Interviewer: The target is FMN reductase (NADH) NtaB, from bacteria.

Target sequence: MSNLWTNQDLDPAMLRKAFGVFPTGVVAVAAEVDGALTGLAASSFTSVSLDPPLVSFSVANTSKTWPDLRRAAHLGVTILADHHSDVCRQLAGPVDHRFDGIALKASEEGAVTLNEGLARFDTTIYREVEAGDHIIVLLELHAVEHPESGSPLIFHKSGFGRLAV

Starting minibinder sequence: MNILDKAEEEIDAFLAQGKEYYTAEEVYKLLEKILPDLDKNAQDYVWKVLYAGAFADGKPLSDEEAKKFLKKVDNFVLEVAMLNN

Co-folded model of the target and the binder:
């Protein structure tokens, strides 16, 4: 008997495998909070709305960074370039050296963006939506910088890649 | 030591042995050092998908195959850290 849709097919390990087939970009979400740089990397970025201008990303309920990062007045969002795989690894690492050596800018409101990204946004939290074991964070955009060139960092099947073109 | 540095250190030490091939038992013991720092869901993915896939034919891994497999493990530890950071 074959049954394409069983609860065994929804095993979390098999879901991770299935989700990984969908390629994504990677973003850094960062800010200065209480005088310290804080931030995370996420592969769940998407555009949401043009009016108001909204983007989103998802963060795990178990995130140790989001409780601090969400206190920021403004959040910087950077779409990572294909040379940023080491930066992405560093942002996922320990807090005390997370930003060492990374070229970045902080706005007066504390939004932190990385130099050399494909796009940089200044944002504030529009809404947080509980979604199972994650929170969907909606961000309202206030400013954007988009260099005319560059190629994206790709995340696919638990690995970094780049566009062939 | 965070999970990313620990995984990298253990993998580097393992591959520094420079063996012609690595058995399923050797790789299993390596993963037992790395995986306990991950949540259970992530551990199941490594066992059921990555490890099971690497040894599906029952043969030991060549040095080249072990490097490719352990790079997948390292990338997955990074993915978990991104989701949980």
């Amino acid at each position: 008997m074959s049954n394409l849709w069983t609860n065994q097919d929804l095993d979390p390990a098999m879901l991770r495998k299935a989700f990984g087939v969908f390629p994504t970009g990677v973003v850094a979400v960062a800010a200065e909070v209480d005088g310290a740089l804080t931030g995370l990397a996420a592969s769940s970025f998407t555009s949401v709305s043009l009016d108001p201008p909204l983007v989103s990303f998802s963060v795990a309920n178990t995130s140790k960074t989001w409780p601090d990062l969400r206190r920021a007045a403004h959040l910087g969002v950077t779409i990572l370039a294909d040379h940023h795989s080491d930066v992405c690894r560093q942002l996922a690492g320990p807090v005390d050296h997370r930003f060492d050596g990374i070229a970045l800018k902080a706005s007066e409101e504390g939004a932190v963006t990385l130099n050399e990204g494909l796009a940089r946004f200044d944002t504030t939290i529009y809404r947080e939506v509980e979604a199972g074991d994650h929170i969907i964070v909606l961000l309202e955009l206030h400013a954007v910088e988009h260099p005319e060139s560059g190629s994206p960092l790709i995340f696919h099947k638990s690995g970094f890649g780049r566009l062939a073109v | 030591m965070n999970i990313l540095d620990k995984a990298e250190e253990e993998i580097d030490a393992f591959l520094a042995q420079g063996k012609e091939y690595y058995t399923a038992e050797e790789v299993y013991k390596l993963l037992e050092k790395i995986l306990p720092d991950l949540d259970k869901n992530a551990q199941d993915y490594v066992w059921k998908v990555l490890y099971a896939g690497a040894f599906a034919d029952g043969k030991p891994l060549s040095d080249e195959e072990a490097k490719k497999f352990l790079k997948k493990v390292d990338n997955f530890v990074l993915e978990v850290a991104m989701l949980n950071n």

All structures and effects on binding here are computed predictions, presumably reasonable guesses but not measurements.

The first candidate changes the binder's alanine 52 to proline and leucine 78 to phenylalanine. Does that strengthen binding?

Designer: No, predicted binding stays about the same, so neither mutation is kept. Position 52, in helix 3, has no lasting contact with the target either way. In helix 4, Leu78 rests against the target's Arg89 and Phe160, and the larger ring also reaches Cys88, Ala92 and Phe155. Losses elsewhere may offset that, including the hydrogen bonds from binder Asn84 to target Thr62 and Lys64.

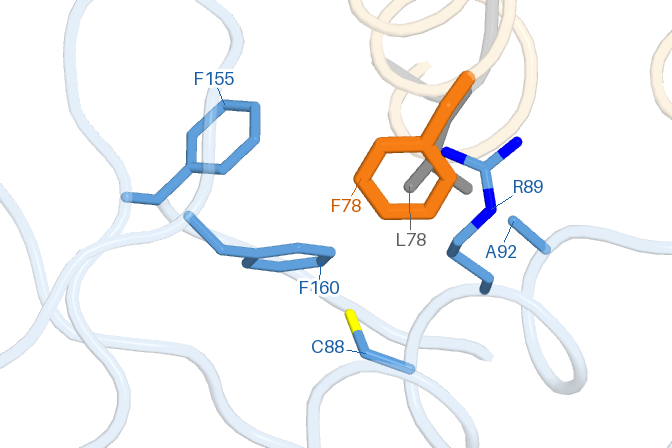
Leucine 78 to phenylalanine, with the old side chain gray, the new one orange, and target Cys88, Arg89, Ala92, Phe155 and Phe160 blue. The close-ups each come from a single predicted structure, whose polar contacts are dashed; the description keeps to bonds found in a majority of the models.

Interviewer: Is the interaction likely to be reinforced by glutamate 8 to glycine with glutamate 79 to tryptophan?

Designer: No, it is predicted to be undermined. Glu8, in helix 1, forms a salt bridge with target Arg89. Glu79, in helix 4, lies against target Phe155 and hydrogen-bonds to Ser158. With both replaced, the binder cannot be placed reliably. Losing those polar contacts is a plausible cause, but either mutation could be responsible.

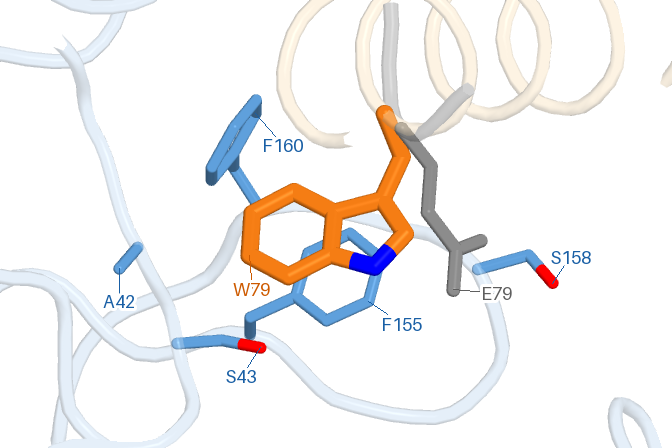
Glutamate 79 to tryptophan, with target Ala42, Ser43, Phe155, Ser158 and Phe160.

Interviewer: Does leucine 78 to phenylalanine alone outperform the best design so far?

Designer: No, it underperforms in the prediction, and its position on the target becomes uncertain. The rigid ring may fit less easily than leucine beside target Arg89 and Phe160. The contacts don't explain why it fares better alongside the binder's Pro52.

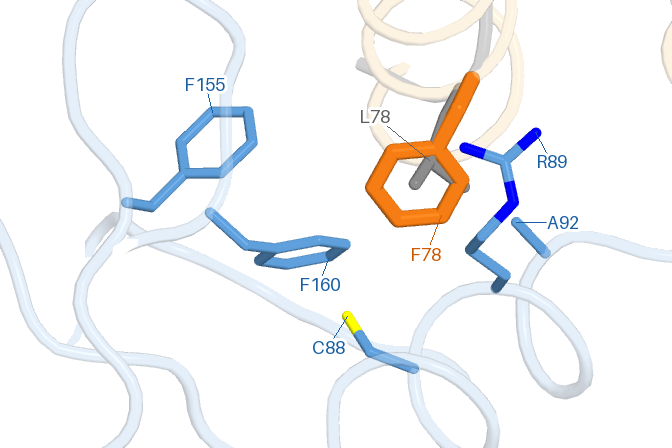
Leucine 78 to phenylalanine, with target Cys88, Arg89, Ala92, Phe155 and Phe160.

Interviewer: Would a candidate with leucine 78 to alanine outcompete the best design so far?

Designer: No, it would be expected to lose, and no dependable bound arrangement emerges. Alanine's methyl group is probably too short to replace leucine against target Phe160 and the hydrocarbon stretch of Arg89.

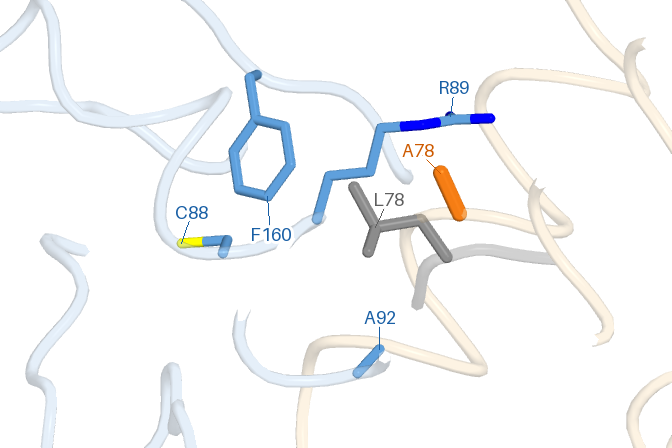
Leucine 78 to alanine, with target Cys88, Arg89, Ala92 and Phe160.

Interviewer: I'm curious whether alanine 42 to histidine in the binder leaves the target bound more firmly.

Designer: No, less firmly, as modelled. This helix 3 alanine only grazes target Arg16, and with histidine the binder's placement is unclear. A bulky ring may crowd that arginine, which several other binder residues contact.

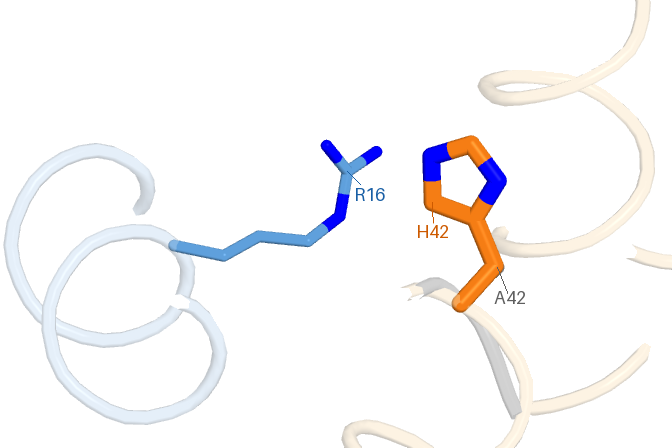
Binder alanine 42 to histidine, with target Arg16.

Interviewer: Good or bad for binding: asparagine 84 to tyrosine?

Designer: Neither, by the prediction, so the starting design stays. At the end of helix 4, Asn84 hydrogen-bonds to target Thr62 and pairs backbone to backbone with Lys64. Tyrosine loses the Thr62 bond but keeps the backbone one, which needs no particular side chain. That suggests the Thr62 bond is dispensable.

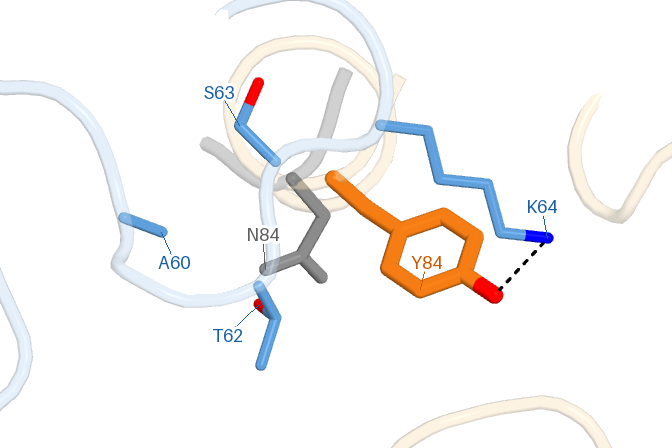
Asparagine 84 to tyrosine, with target Ala60, Thr62, Ser63 and Lys64.

Interviewer: Does leucine 83 to glutamate strengthen binding?

Designer: Yes, predicted binding is far stronger. Leu83, in helix 4, only brushes target Arg16, Ala60 and His134. Glutamate forms a salt bridge with Arg16, and binder Ala81 also settles against target Ala92. The likely gain comes from replacing an underused hydrophobic side chain with a negative charge beside a positive one. This becomes the best design so far, and Glu83 is carried forward.

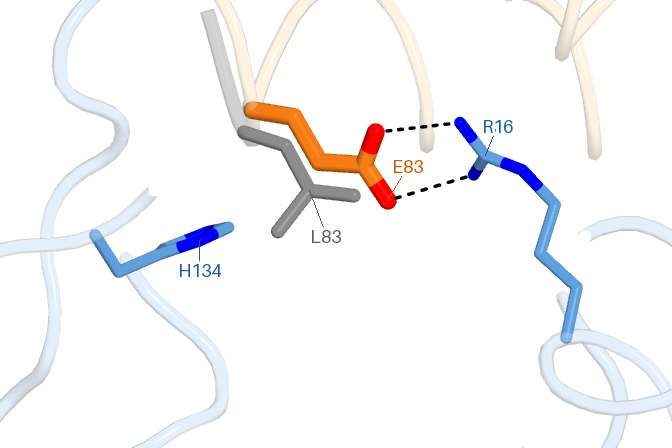
Leucine 83 to glutamate, with target Arg16 and His134.

Interviewer: Are valine 49 to leucine and leucine 78 to lysine likely to reinforce the interaction?

Designer: No, they are predicted to undermine it severely. Val49, in helix 3, sits against target Ala13 and Lys17, and Leu78 against target Arg89 and Phe160. The candidate has no trustworthy bound structure. Lysine would put a positive charge in a hydrophobic spot beside Arg89, which seems unfavorable, though the larger residue at 49 may contribute.

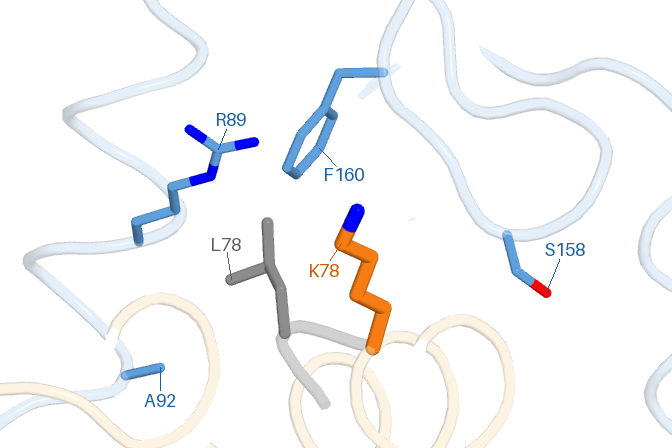
Leucine 78 to lysine, with target Arg89, Ala92, Ser158 and Phe160.

Interviewer: Does a candidate with leucine 4 to methionine and proline 36 to alanine outperform the best design so far?

Designer: Yes, it is predicted to bind better, and both mutations are kept. Met4, in helix 1, touches target Arg89 and Ala92 just as leucine does, while position 36, in helix 2, makes no persistent contact before or after. Elsewhere, binder Val49 reaches target Met14 and binder Asn85 gains a hydrogen bond to target Thr65. The binder's Ala81 and Asn84 let go of target Ala92 and Thr62, respectively. Flexible methionine may fit more easily, or alanine may steady its helix, but neither can be credited separately.

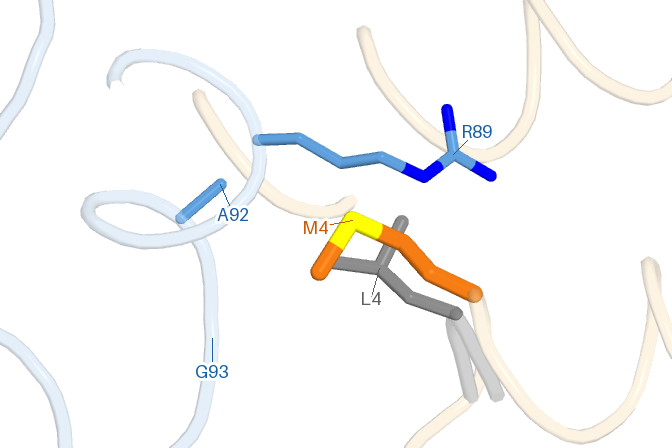
Leucine 4 to methionine, with target Arg89, Ala92 and Gly93.

Interviewer: Would asparagine 75 to arginine with phenylalanine 76 to isoleucine outcompete that design?

Designer: No, it would be expected to lose by a wide margin. Both positions are in helix 4. Arg75 keeps asparagine's contacts with target Ser158 and Gly159, but Ile76 hardly reaches target Arg16 and Ser158, where Phe76 sits snugly. Among other shifts, binder Lys48 loses its salt bridge to target Asp11. A flat ring may suit Arg16 better than a short branched chain, although the added charge at 75 could also matter.

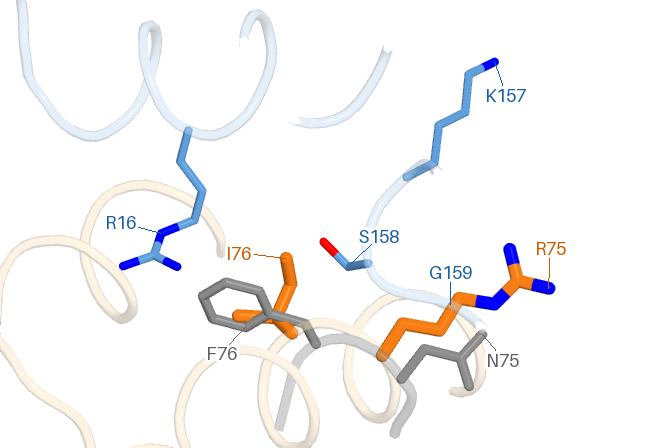
Asparagine 75 to arginine and phenylalanine 76 to isoleucine, with target Arg16, Lys157, Ser158 and Gly159.

Interviewer: Is the target held more firmly with phenylalanine 76 to tyrosine and leucine 78 to phenylalanine?

Designer: No, about as firmly in the prediction, so neither is kept. Tyr76 stays against target Arg16 and adds a hydrogen bond to it, but leaves Ser158. Phe78 again extends to target Cys88, Ala92 and Phe155. Meanwhile, binder Met82 loses target Ala42 and Cys88, and binder Met4 loses target Arg89, so gains and losses may cancel.

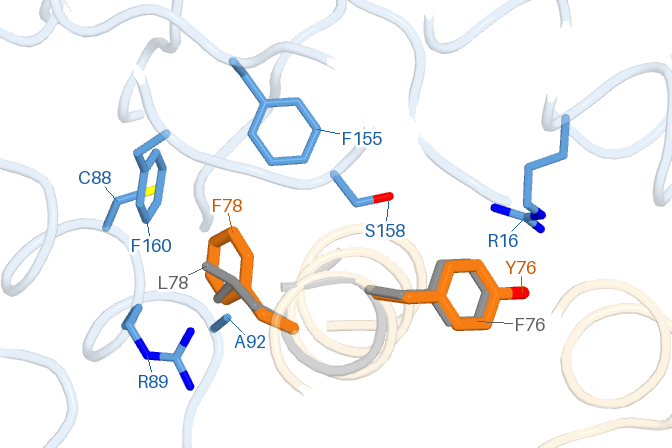
Leucine 78 to phenylalanine and phenylalanine 76 to tyrosine, with target Arg16, Cys88, Arg89, Ala92, Phe155, Ser158 and Phe160.

Interviewer: Good or bad for binding: lysine 48 to arginine with phenylalanine 76 to tyrosine?

Designer: Very bad, as computed. In helix 3, Arg48 keeps lysine's salt bridge with target Asp11 but leans on Met14 in place of Ala13. Tyr76 keeps phenylalanine's contacts and hydrogen-bonds to target Arg16. Binder Val49 loses target Met14, and binder Asn75 loses target Ser158. Arginine may displace its neighbor, but it isn't tried alone, and these modest shifts don't explain so large a drop.

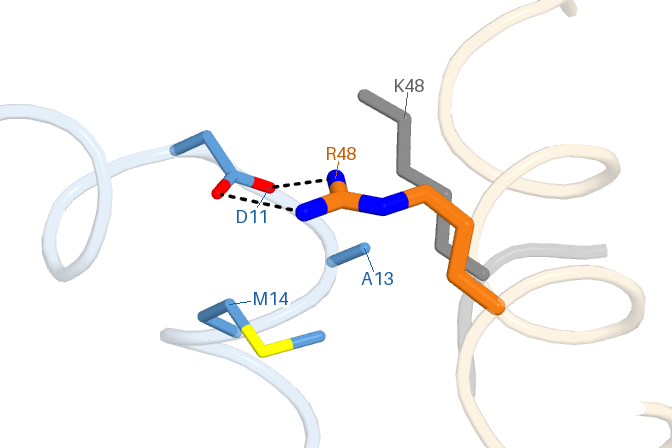
Lysine 48 to arginine, with target Asp11, Ala13 and Met14.

Interviewer: Does glutamate 83 to proline strengthen binding?

Designer: No, predicted binding gets much weaker, and where the binder sits is uncertain. Proline cannot form glutamate's salt bridge with target Arg16. It also lacks the backbone amide hydrogen that a helix relies on, so it may distort the end of helix 4.

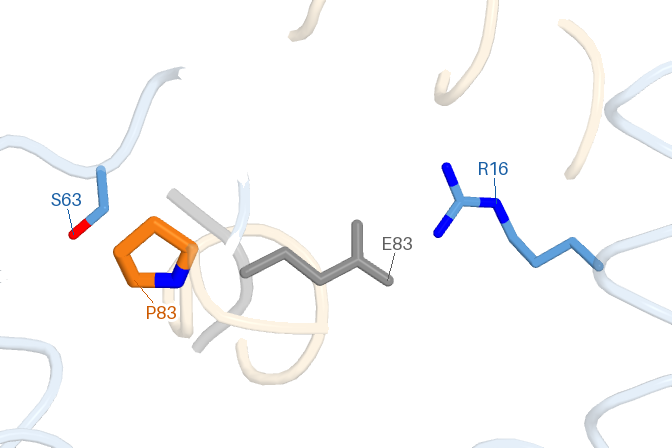
Glutamate 83 to proline, with target Arg16 and Ser63.

Interviewer: Is the interaction likely to be reinforced by tyrosine 45 to leucine?

Designer: No, it is expected to be greatly undermined. Tyr45, in helix 3, spans target Ala13, Arg16 and Lys17. Leucine no longer reaches Lys17, and new contacts elsewhere don't compensate. The broad aromatic ring probably covers those long, positively charged side chains better.

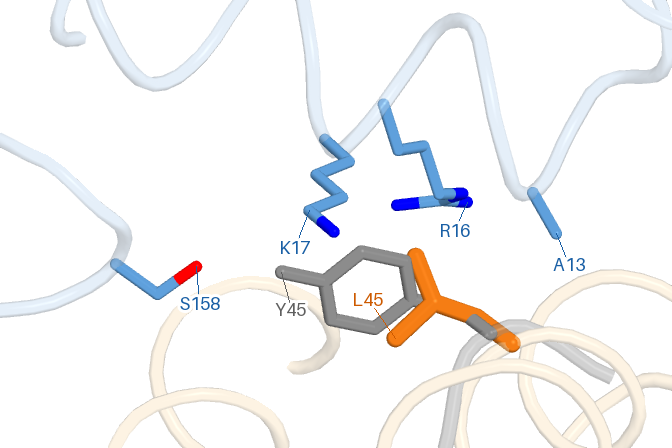
Tyrosine 45 to leucine, with target Ala13, Arg16, Lys17 and Ser158.

Interviewer: Does asparagine 41 to isoleucine outperform the best design so far?

Designer: No, it is predicted to underperform badly. Asn41, in helix 3, hydrogen-bonds to target Arg16. Isoleucine's nonpolar side chain cannot, and it only skims target Pro12. Binder Glu79 gains a salt bridge to Arg16, but binder Lys71 comes close to the similarly charged target Arg89. The lost bond and that repulsion may both count.

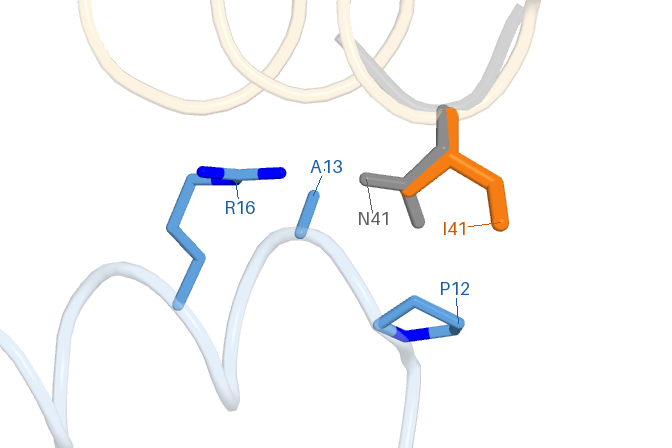
Asparagine 41 to isoleucine, with target Pro12, Ala13 and Arg16.

Interviewer: Which design is best overall?

Designer: The one carrying leucine 4 to methionine, proline 36 to alanine and leucine 83 to glutamate. It is predicted to bind far better than the start, with a confidently modelled interface.

Final sequence: MNIMDKAEEEIDAFLAQGKEYYTAEEVYKLLEKILADLDKNAQDYVWKVLYAGAFADGKPLSDEEAKKFLKKVDNFVLEVAMENN

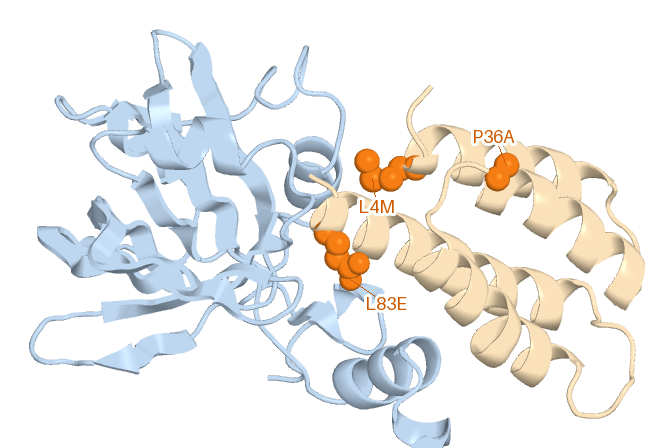
The final complex, with the target pale blue, the binder pale orange, and the changed side chains Met4, Ala36 and Glu83 as orange spheres.

Interviewer: What does this target want from a binder?

Designer: The predictions favor surrounding target Arg16 from helices 3 and 4, with a negative charge at 83, a hydrogen-bonding asparagine at 41, an aromatic ring at 45 and probably another at 76. Position 42 seems best left small.

Around target Arg89, they favor a medium-sized hydrophobic residue at 78, where alanine does worse and phenylalanine brings no gain. Binder Asp74 supplies a salt bridge there and Met4 adds nonpolar contact, though methionine's benefit is seen only together with Ala36.

The best design also keeps Lys48 paired with target Asp11, Glu79 bonded to target Ser158, Met82 against target Ala41, Ala42 and Cys88, and Asn85 bonded to the target loop from Ser63 to Thr65. Position 84 tolerates tyrosine.

The predictions argue against proline at 83, leucine at 45 and isoleucine at 41. Less certainly, because the evidence comes from paired mutations, they also disfavor positive charge at 75 or 78, arginine at 48, and removing the glutamates at 8 and 79.